# Designing a minibinder against a DUF2141 protein

The target is a DUF2141 domain-containing protein from Ignavibacteriota, possibly just one domain of it.

Target sequence: MKEIFYLIIFINCISFSIYAQTSKIKVTVLNLEKRKGNISIGLFNKPVGFPKKDSGSIGIEIPIKDSFVEHTFLNLEYGKYALAIYNDENKNGKLDRSIFGWPIEDYVFSNYAKGSFAPPSFEDASFQLRDSVLIELEFK

Starting binder, 89 residues: DEALVARYRALLDAAGDILEAMARSPEAMRRLADAGLGDEFREQLRFLRRRRRRRGERLSLAEALRQFLEVRPFMRRVADAHWSNALDV

Predicted complex (target, then binder):
Amino acid sequence: MKEIFYLIIFINCISFSIYAQTSKIKVTVLNLEKRKGNISIGLFNKPVGFPKKDSGSIGIEIPIKDSFVEHTFLNLEYGKYALAIYNDENKNGKLDRSIFGWPIEDYVFSNYAKGSFAPPSFEDASFQLRDSVLIELEFK
Amino acid sequence: DEALVARYRALLDAAGDILEAMARSPEAMRRLADAGLGDEFREQLRFLRRRRRRRGERLSLAEALRQFLEVRPFMRRVADAHWSNALDV
Repeated sequence: MKEIFYLIIFINCISFSIYAQTSKIKVTVLNLEKRKGNISIGLFNKPVGFPKKDSGSIGIEIPIKDSFVEHTFLNLEYGKYALAIYNDENKNGKLDRSIFGWPIEDYVFSNYAKGSFAPPSFEDASFQLRDSVLIELEFK
Repeated sequence: DEALVARYRALLDAAGDILEAMARSPEAMRRLADAGLGDEFREQLRFLRRRRRRRGERLSLAEALRQFLEVRPFMRRVADAHWSNALDV
């Protein structure tokens, strides 16, 4: 009896873990025909520190070799996420800034969220992930 | 030379345009106040407005550089209050 009980608990823990790791976000960045360098994509799951990349966020740099780039984030838990994307033209891994310190490279956030002279809030950029989501964005 | 003066004038005009646009944004002004930059913002905007009203006056390279070197560090502090290391790896 005790052995069967522990087995049921163990199976449920494994099943929950497997289910929670099947969620995914597919991101496509469109209309890159006249752009060069990399597309930097940051995926965020919390408001604190957004959109500063840190140990809790997932970042990727993708070379532009076509009119679009595509990436799928796998093994995600259910929850709210936000994307922050910029065109890293010189491949330095940074959002380049003007002589006065504002971004000079093109950027976009999920939902096309915008702030006033600043990044948008996580809440405005956020979307819900339950199973899978497709996000298509372009720089405007 | 006059080419450099013209370049510094264009940069100072751009700084003024940015601060004028920020003055019209309640969100931007709140961020400035929270960063302790409200008083200096008013001083810098007042300076840039006066400078623009006196655009017809002769401007030496030394004076153009002095104005730029006073304004640029403030502009960077304002930008950092809004975009500090955002999106950087």

The site on the target combines strand residues, including A84, Y86, Y107 and F109, with loops around P51, L95 to P103, and S116 to P119. The binder meets it with helices 1, 2 and 4 and a C-terminal tail.

All structures and effects here are model predictions, untested by experiment. Each mutant is compared with the parent, the best design so far. Substitutions always refer to the binder.

## L11I + R31Q

L11 in helix 1 grazes target I99 and F100, while R31 in helix 2 rests on target A118. The mutant is predicted to bind much worse. I11 reaches F100, but Q31 hardly meets A118, and neighbouring binder residues lose target S116. Loosening at this edge may outweigh the new contact.

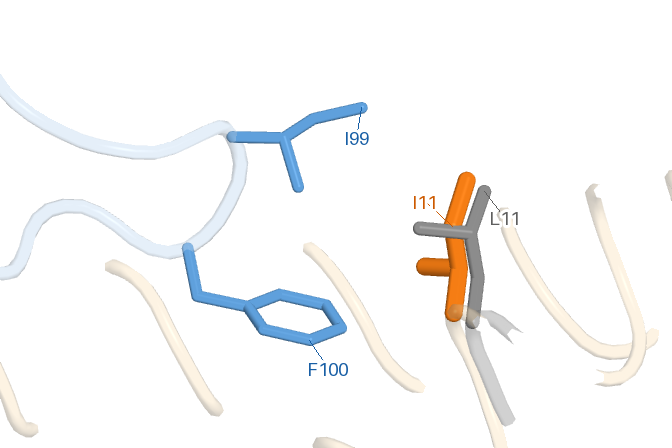
L11I beside target I99 and F100, with the old side chain gray, the new one orange and target residues blue. Throughout, dashed lines are the polar contacts of just the one model drawn; only those that persist from model to model count as bonds in the text.

## F68W + M75L + L87I

In helix 4, F68 touches target I99 and F100, and M75 touches F100 and W102. Tail residue L87 lies among target P51, A84, Y86, L95 and F109. Predicted binding is far weaker. W68 keeps its partners, but L75 loses W102 and I87 has no stable contact. Isoleucine branches near the backbone, which may hinder the tail's fit.

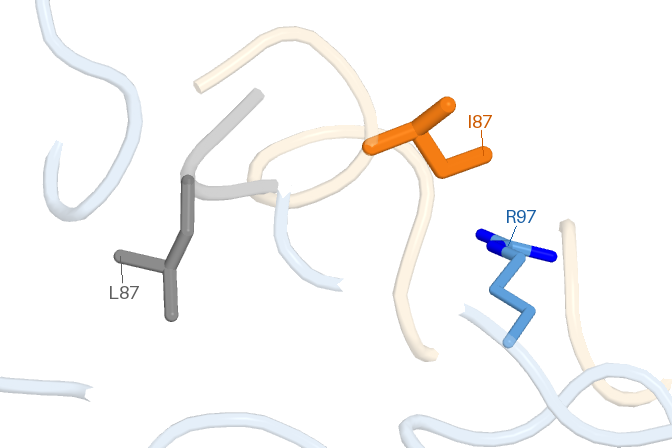
L87I near target R97, with the old binder laid onto the new pose.

## A28M + A79Q + D88V

A28 in helix 2 touches target F117, A79 in helix 4 sits against target G101 and W102, and D88 hydrogen-bonds to target L95's backbone. This combination is predicted to bind much worse, and no reliable complex emerges. Larger side chains may crowd the alanine sites, and valine lacks aspartate's hydrogen-bonding group.

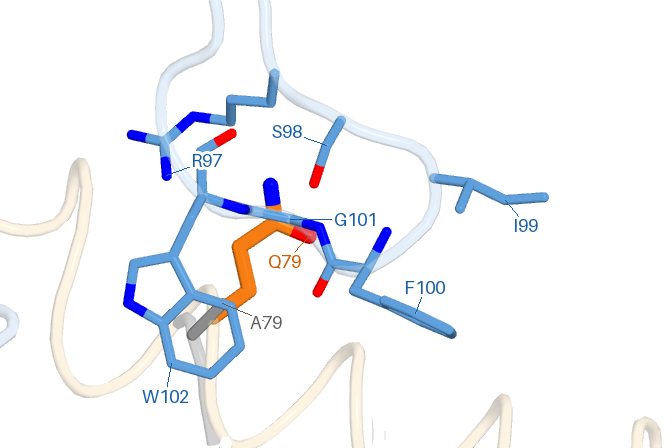
A79Q near target G101 and W102, with the mutant laid onto the parent's pose.

## I18R + M22L + W83Y

I18 and M22 in helix 1 touch target W102, with M22 also reaching F117. W83, ending helix 4, nestles among target W102, P103, Y107, A118 and P119 and hydrogen-bonds to F117's backbone. Predicted binding is much weaker, with the placement uncertain. Tyrosine may fill tryptophan's space poorly, though either other substitution could be responsible.

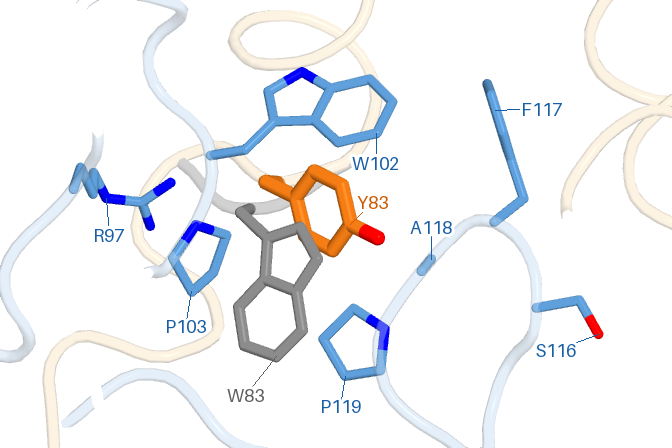
W83Y with target W102, P103, F117 and P119.

## A14V + S84T

A14 in helix 1 brushes target F100, and tail residue S84 brushes target K52 and R97. The pair is predicted to bind worse. V14 now lies against F100, while T84 only skims R97. These contacts do not explain the decline, but added hydrophobic contact clearly guarantees nothing.

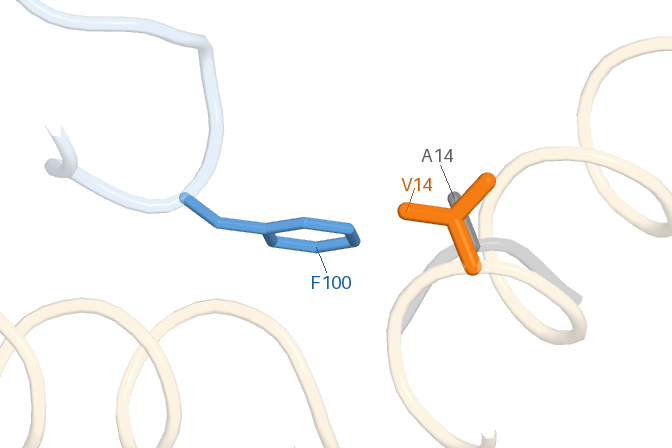
A14V beside target F100.

## A14E + I18E + N85D

A14 skims target F100, I18 touches target W102, and tail residue N85 lies against target K52. Predicted binding is stronger, and this mutant becomes the parent. E14 has no lasting contact, E18 hydrogen-bonds to W102, and D85 adds a salt bridge with K52. Carboxylates suit both the indole NH and the lysine's positive charge, so either pairing could contribute.

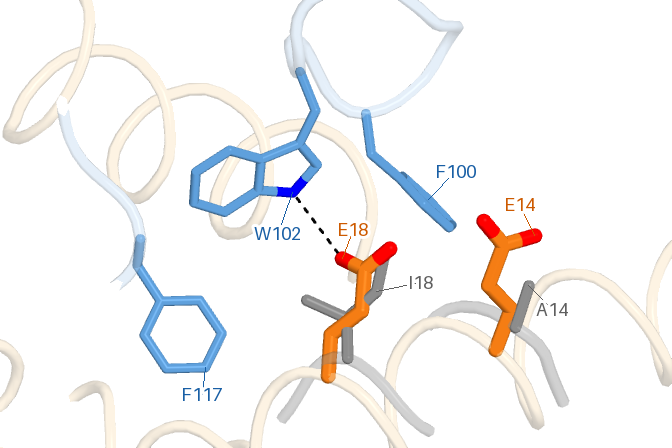
I18E and A14E near target F100, W102 and F117.

## R76S + D85N + L87M

R76 in helix 4 hydrogen-bonds to the backbone of target S98 and I99 and touches F100. D85 pairs with target K52, and L87 occupies the pocket by target Y86. The mutant is predicted to bind far worse. M87 stays seated, but S76 scarcely reaches the loop and N85 loses the salt bridge. The missing polar interactions are a likely cause.

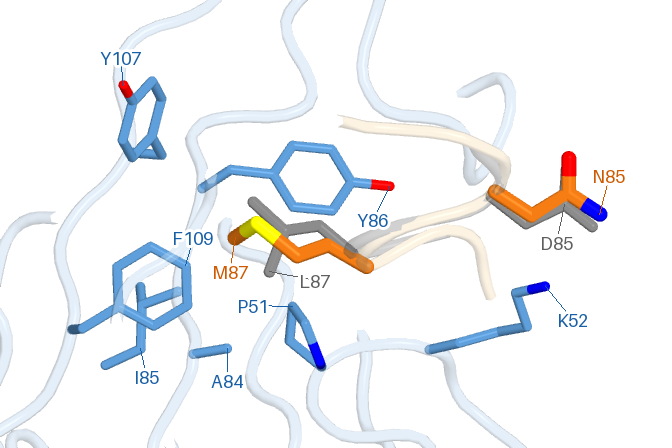
L87M and D85N with target P51, K52, Y86 and F109.

## R72Q + H82N

In helix 4, R72 touches target I99 and F100 and hydrogen-bonds to I99's backbone, while H82 meets target W102, F117 and A118. Predicted binding is weaker. Q72 keeps the hydrogen bond but otherwise leaves I99, and N82 trades W102 for a bond to F117's backbone. Binder R76 also loses its backbone hydrogen bonds, suggesting a looser hold on that loop.

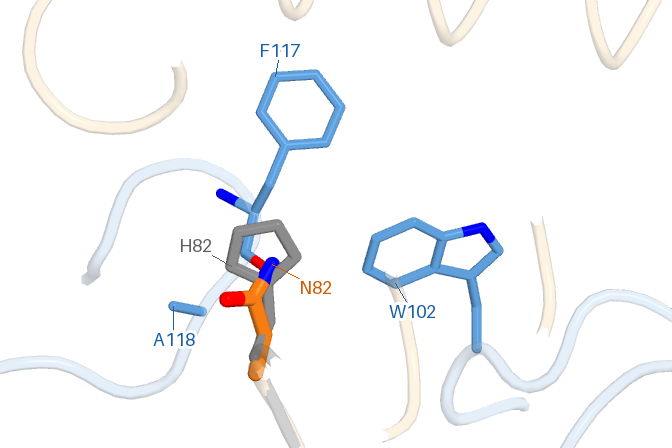
H82N with target W102, F117 and A118.

## M22A + R72A

M22 spans target W102 and F117, and R72 holds the backbone of target I99. With both replaced, predicted binding is much weaker and the binder's position is uncertain. Alanine probably reaches neither the aromatic rings nor the loop backbone.

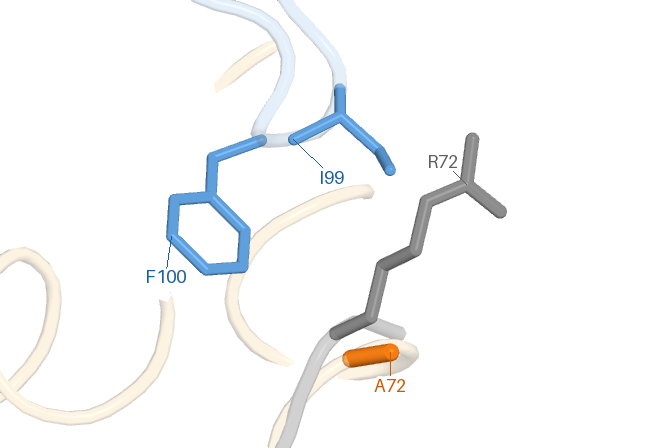
R72A near target I99 and F100, with the mutant laid onto the parent's pose.

## M22S + L87A

M22 covers target W102 and F117, while L87 sits against target Y86, Y107 and F109. The mutant is predicted to bind far worse and cannot be placed reliably. Shortening both side chains likely strips hydrophobic contact from separate parts of the site.

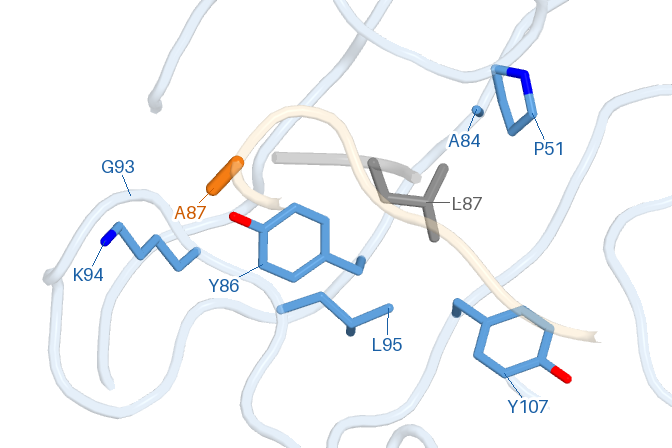
L87A near target P51, Y86, L95 and Y107, with the mutant laid onto the parent's pose.

## F68Y + R72G

F68 and R72, a helical turn apart, both touch target I99 and F100. Predicted binding is far weaker, without a dependable model of the complex. Glycine removes the side-chain hydrogen bond and may destabilize the helix, while tyrosine brings a hydroxyl to a nonpolar patch.

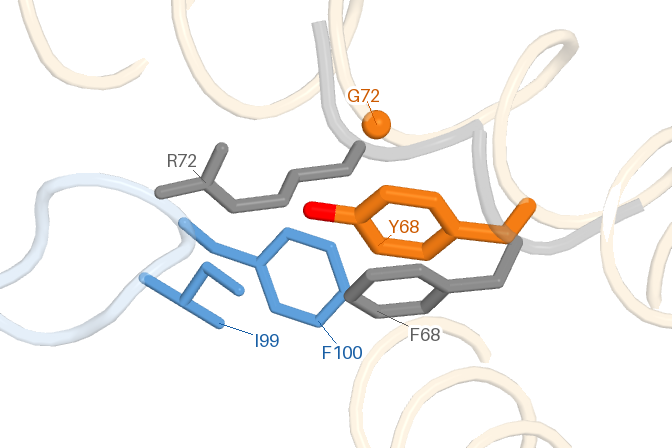
F68Y and R72G beside target I99 and F100.

## E18D + E27N + A79Y

E18 hydrogen-bonds to target W102, E27 in helix 2 grazes target S116, and A79 faces target G101 and W102. This mutant is predicted to bind much worse, and its placement is unresolved. Aspartate may fall short of W102, and tyrosine may be too large at 79.

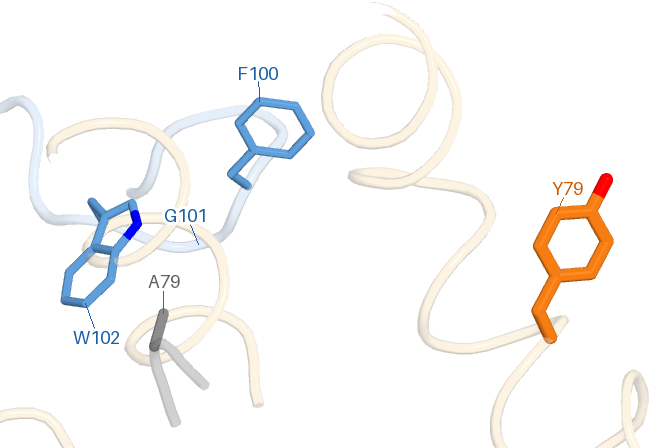
A79Y near target F100, G101 and W102, with the mutant laid onto the parent's pose.

## S84G + L87F

S84 makes a backbone hydrogen bond with target R97, and L87 fills the pocket lined by target Y86, Y107 and F109. The pair is predicted to bind better and is carried forward. F87 keeps the aromatic neighbours and the backbone bond to target P51. G84 largely releases R97, but binder A86 now bonds to it, and D88 gains a backbone bond with target K53. The ring may fill the pocket better, and glycine may let the tail resettle; their effects cannot be separated.

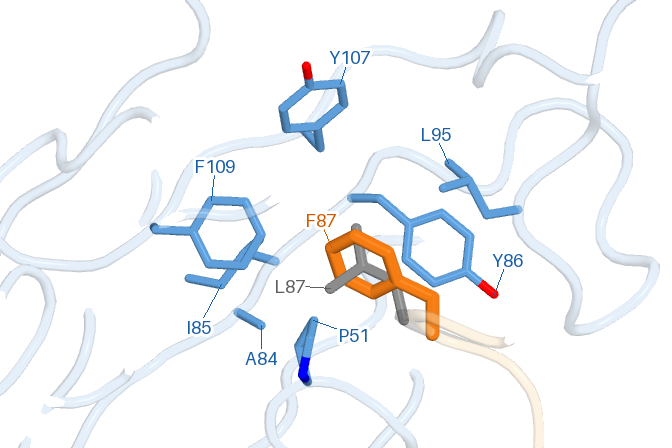
L87F among target P51, Y86, L95, Y107 and F109.

## A21K + F68Y + A79F

A21 in helix 1 touches target F117, F68 meets target I99 and F100, and A79 abuts target G101 and W102. Predicted binding is much weaker than the new parent's, and no trustworthy arrangement is found. Crowding at 79 is again plausible, though the lysine or tyrosine could also interfere.

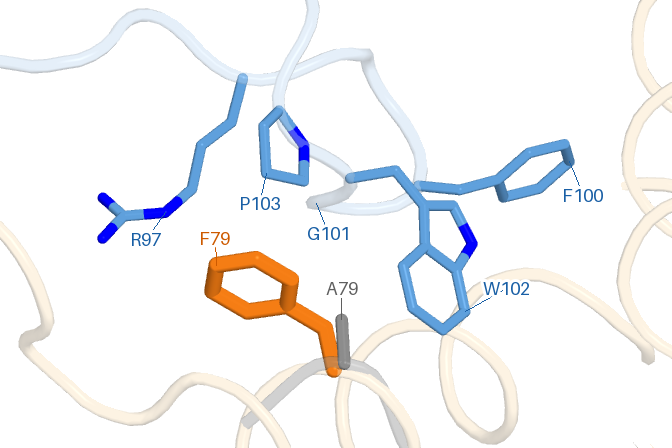
A79F with target F100, G101, W102 and P103.

## M22L + A28E + H82P

M22, A28 and H82 surround target F117, with M22 and H82 also touching W102. The mutant is predicted to bind far worse. E28 reaches S116 and F117, but L22 loses W102, P82 retains only A118, and binder S25 loses its hydrogen bond to S116. Reduced aromatic contact and a proline-distorted helix are both plausible causes.

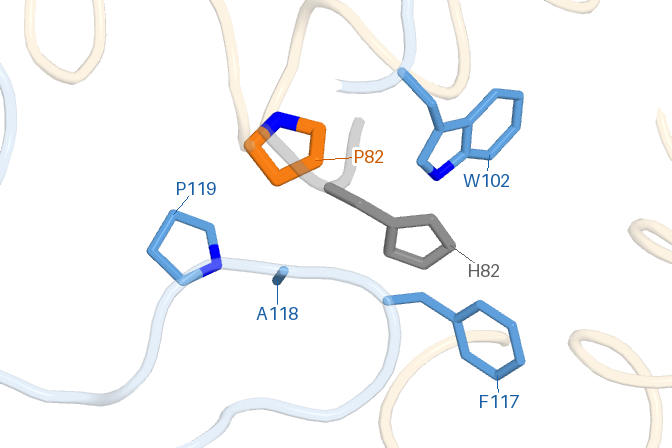
H82P with target W102, F117, A118 and P119.

## F68D + D85W + F87W

F68 lies on target I99 and F100, D85 pairs with target K52, and F87 sits in the aromatic pocket. Predicted binding is far weaker, with no well-defined complex. Aspartate puts charge against a hydrophobic patch, W85 cannot form the salt bridge, and W87 may overfill the pocket.

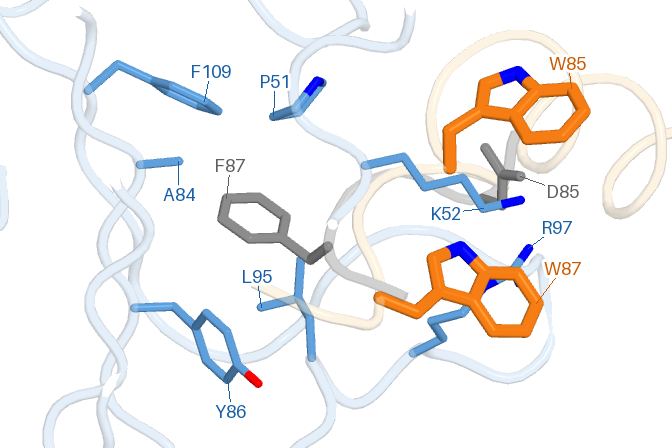
F87W and D85W with target K52, Y86, L95 and F109.

## M75L + R76M + A79V

M75 and R76 touch target F100, R76 also bonds to I99's backbone, and A79 meets target G101 and W102. The mutant is predicted to bind much worse. All three replacements keep their nonpolar contacts, but M76 loses the hydrogen bond and binder H82 leaves W102. Valine may also nudge the helix outward.

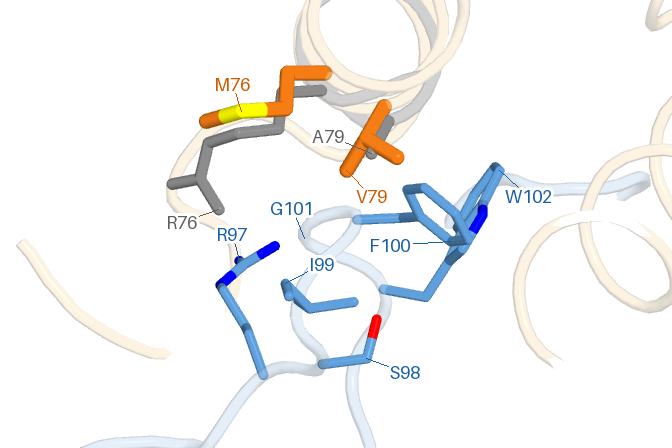
A79V and R76M along the target loop from R97 to W102.

## The final design

The best design carries A14E + I18E + S84G + N85D + L87F. It is predicted to bind far better than the start, with a confidently modelled interface.

Final sequence: DEALVARYRALLDEAGDELEAMARSPEAMRRLADAGLGDEFREQLRFLRRRRRRRGERLSLAEALRQFLEVRPFMRRVADAHWGDAFDV

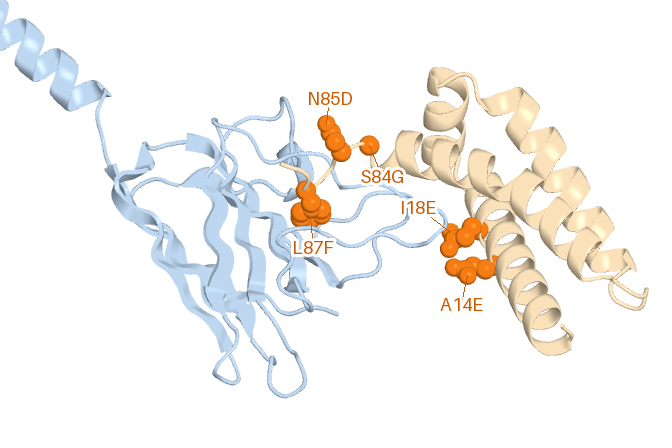
The final complex, with the target pale blue, the binder pale orange and side chains that differ from the start as orange spheres.

## What this target wants

Because substitutions came in groups, preferences at single positions remain inferences. The predictions favor large hydrophobic side chains at the binder's main anchors: W83 by target P103, Y107 and P119, and F87 against target Y86, Y107 and F109. Binder M22, F68 and M75 cover the target's loop aromatics, with H82 spanning W102 and F117.

They also favor arginines at binder 72 and 76 to reach target I99's backbone, aspartate at 85 for target K52, and possibly flexibility at 84. Glutamates at 14 and 18 are accommodated, though neither is a clear contact in the final model.

The predictions argue against enlarging binder A79, shortening the arginines or M22, and removing the charge at 85. Avoid proline at 82, and small or β-branched residues at 87, where tryptophan may be too large.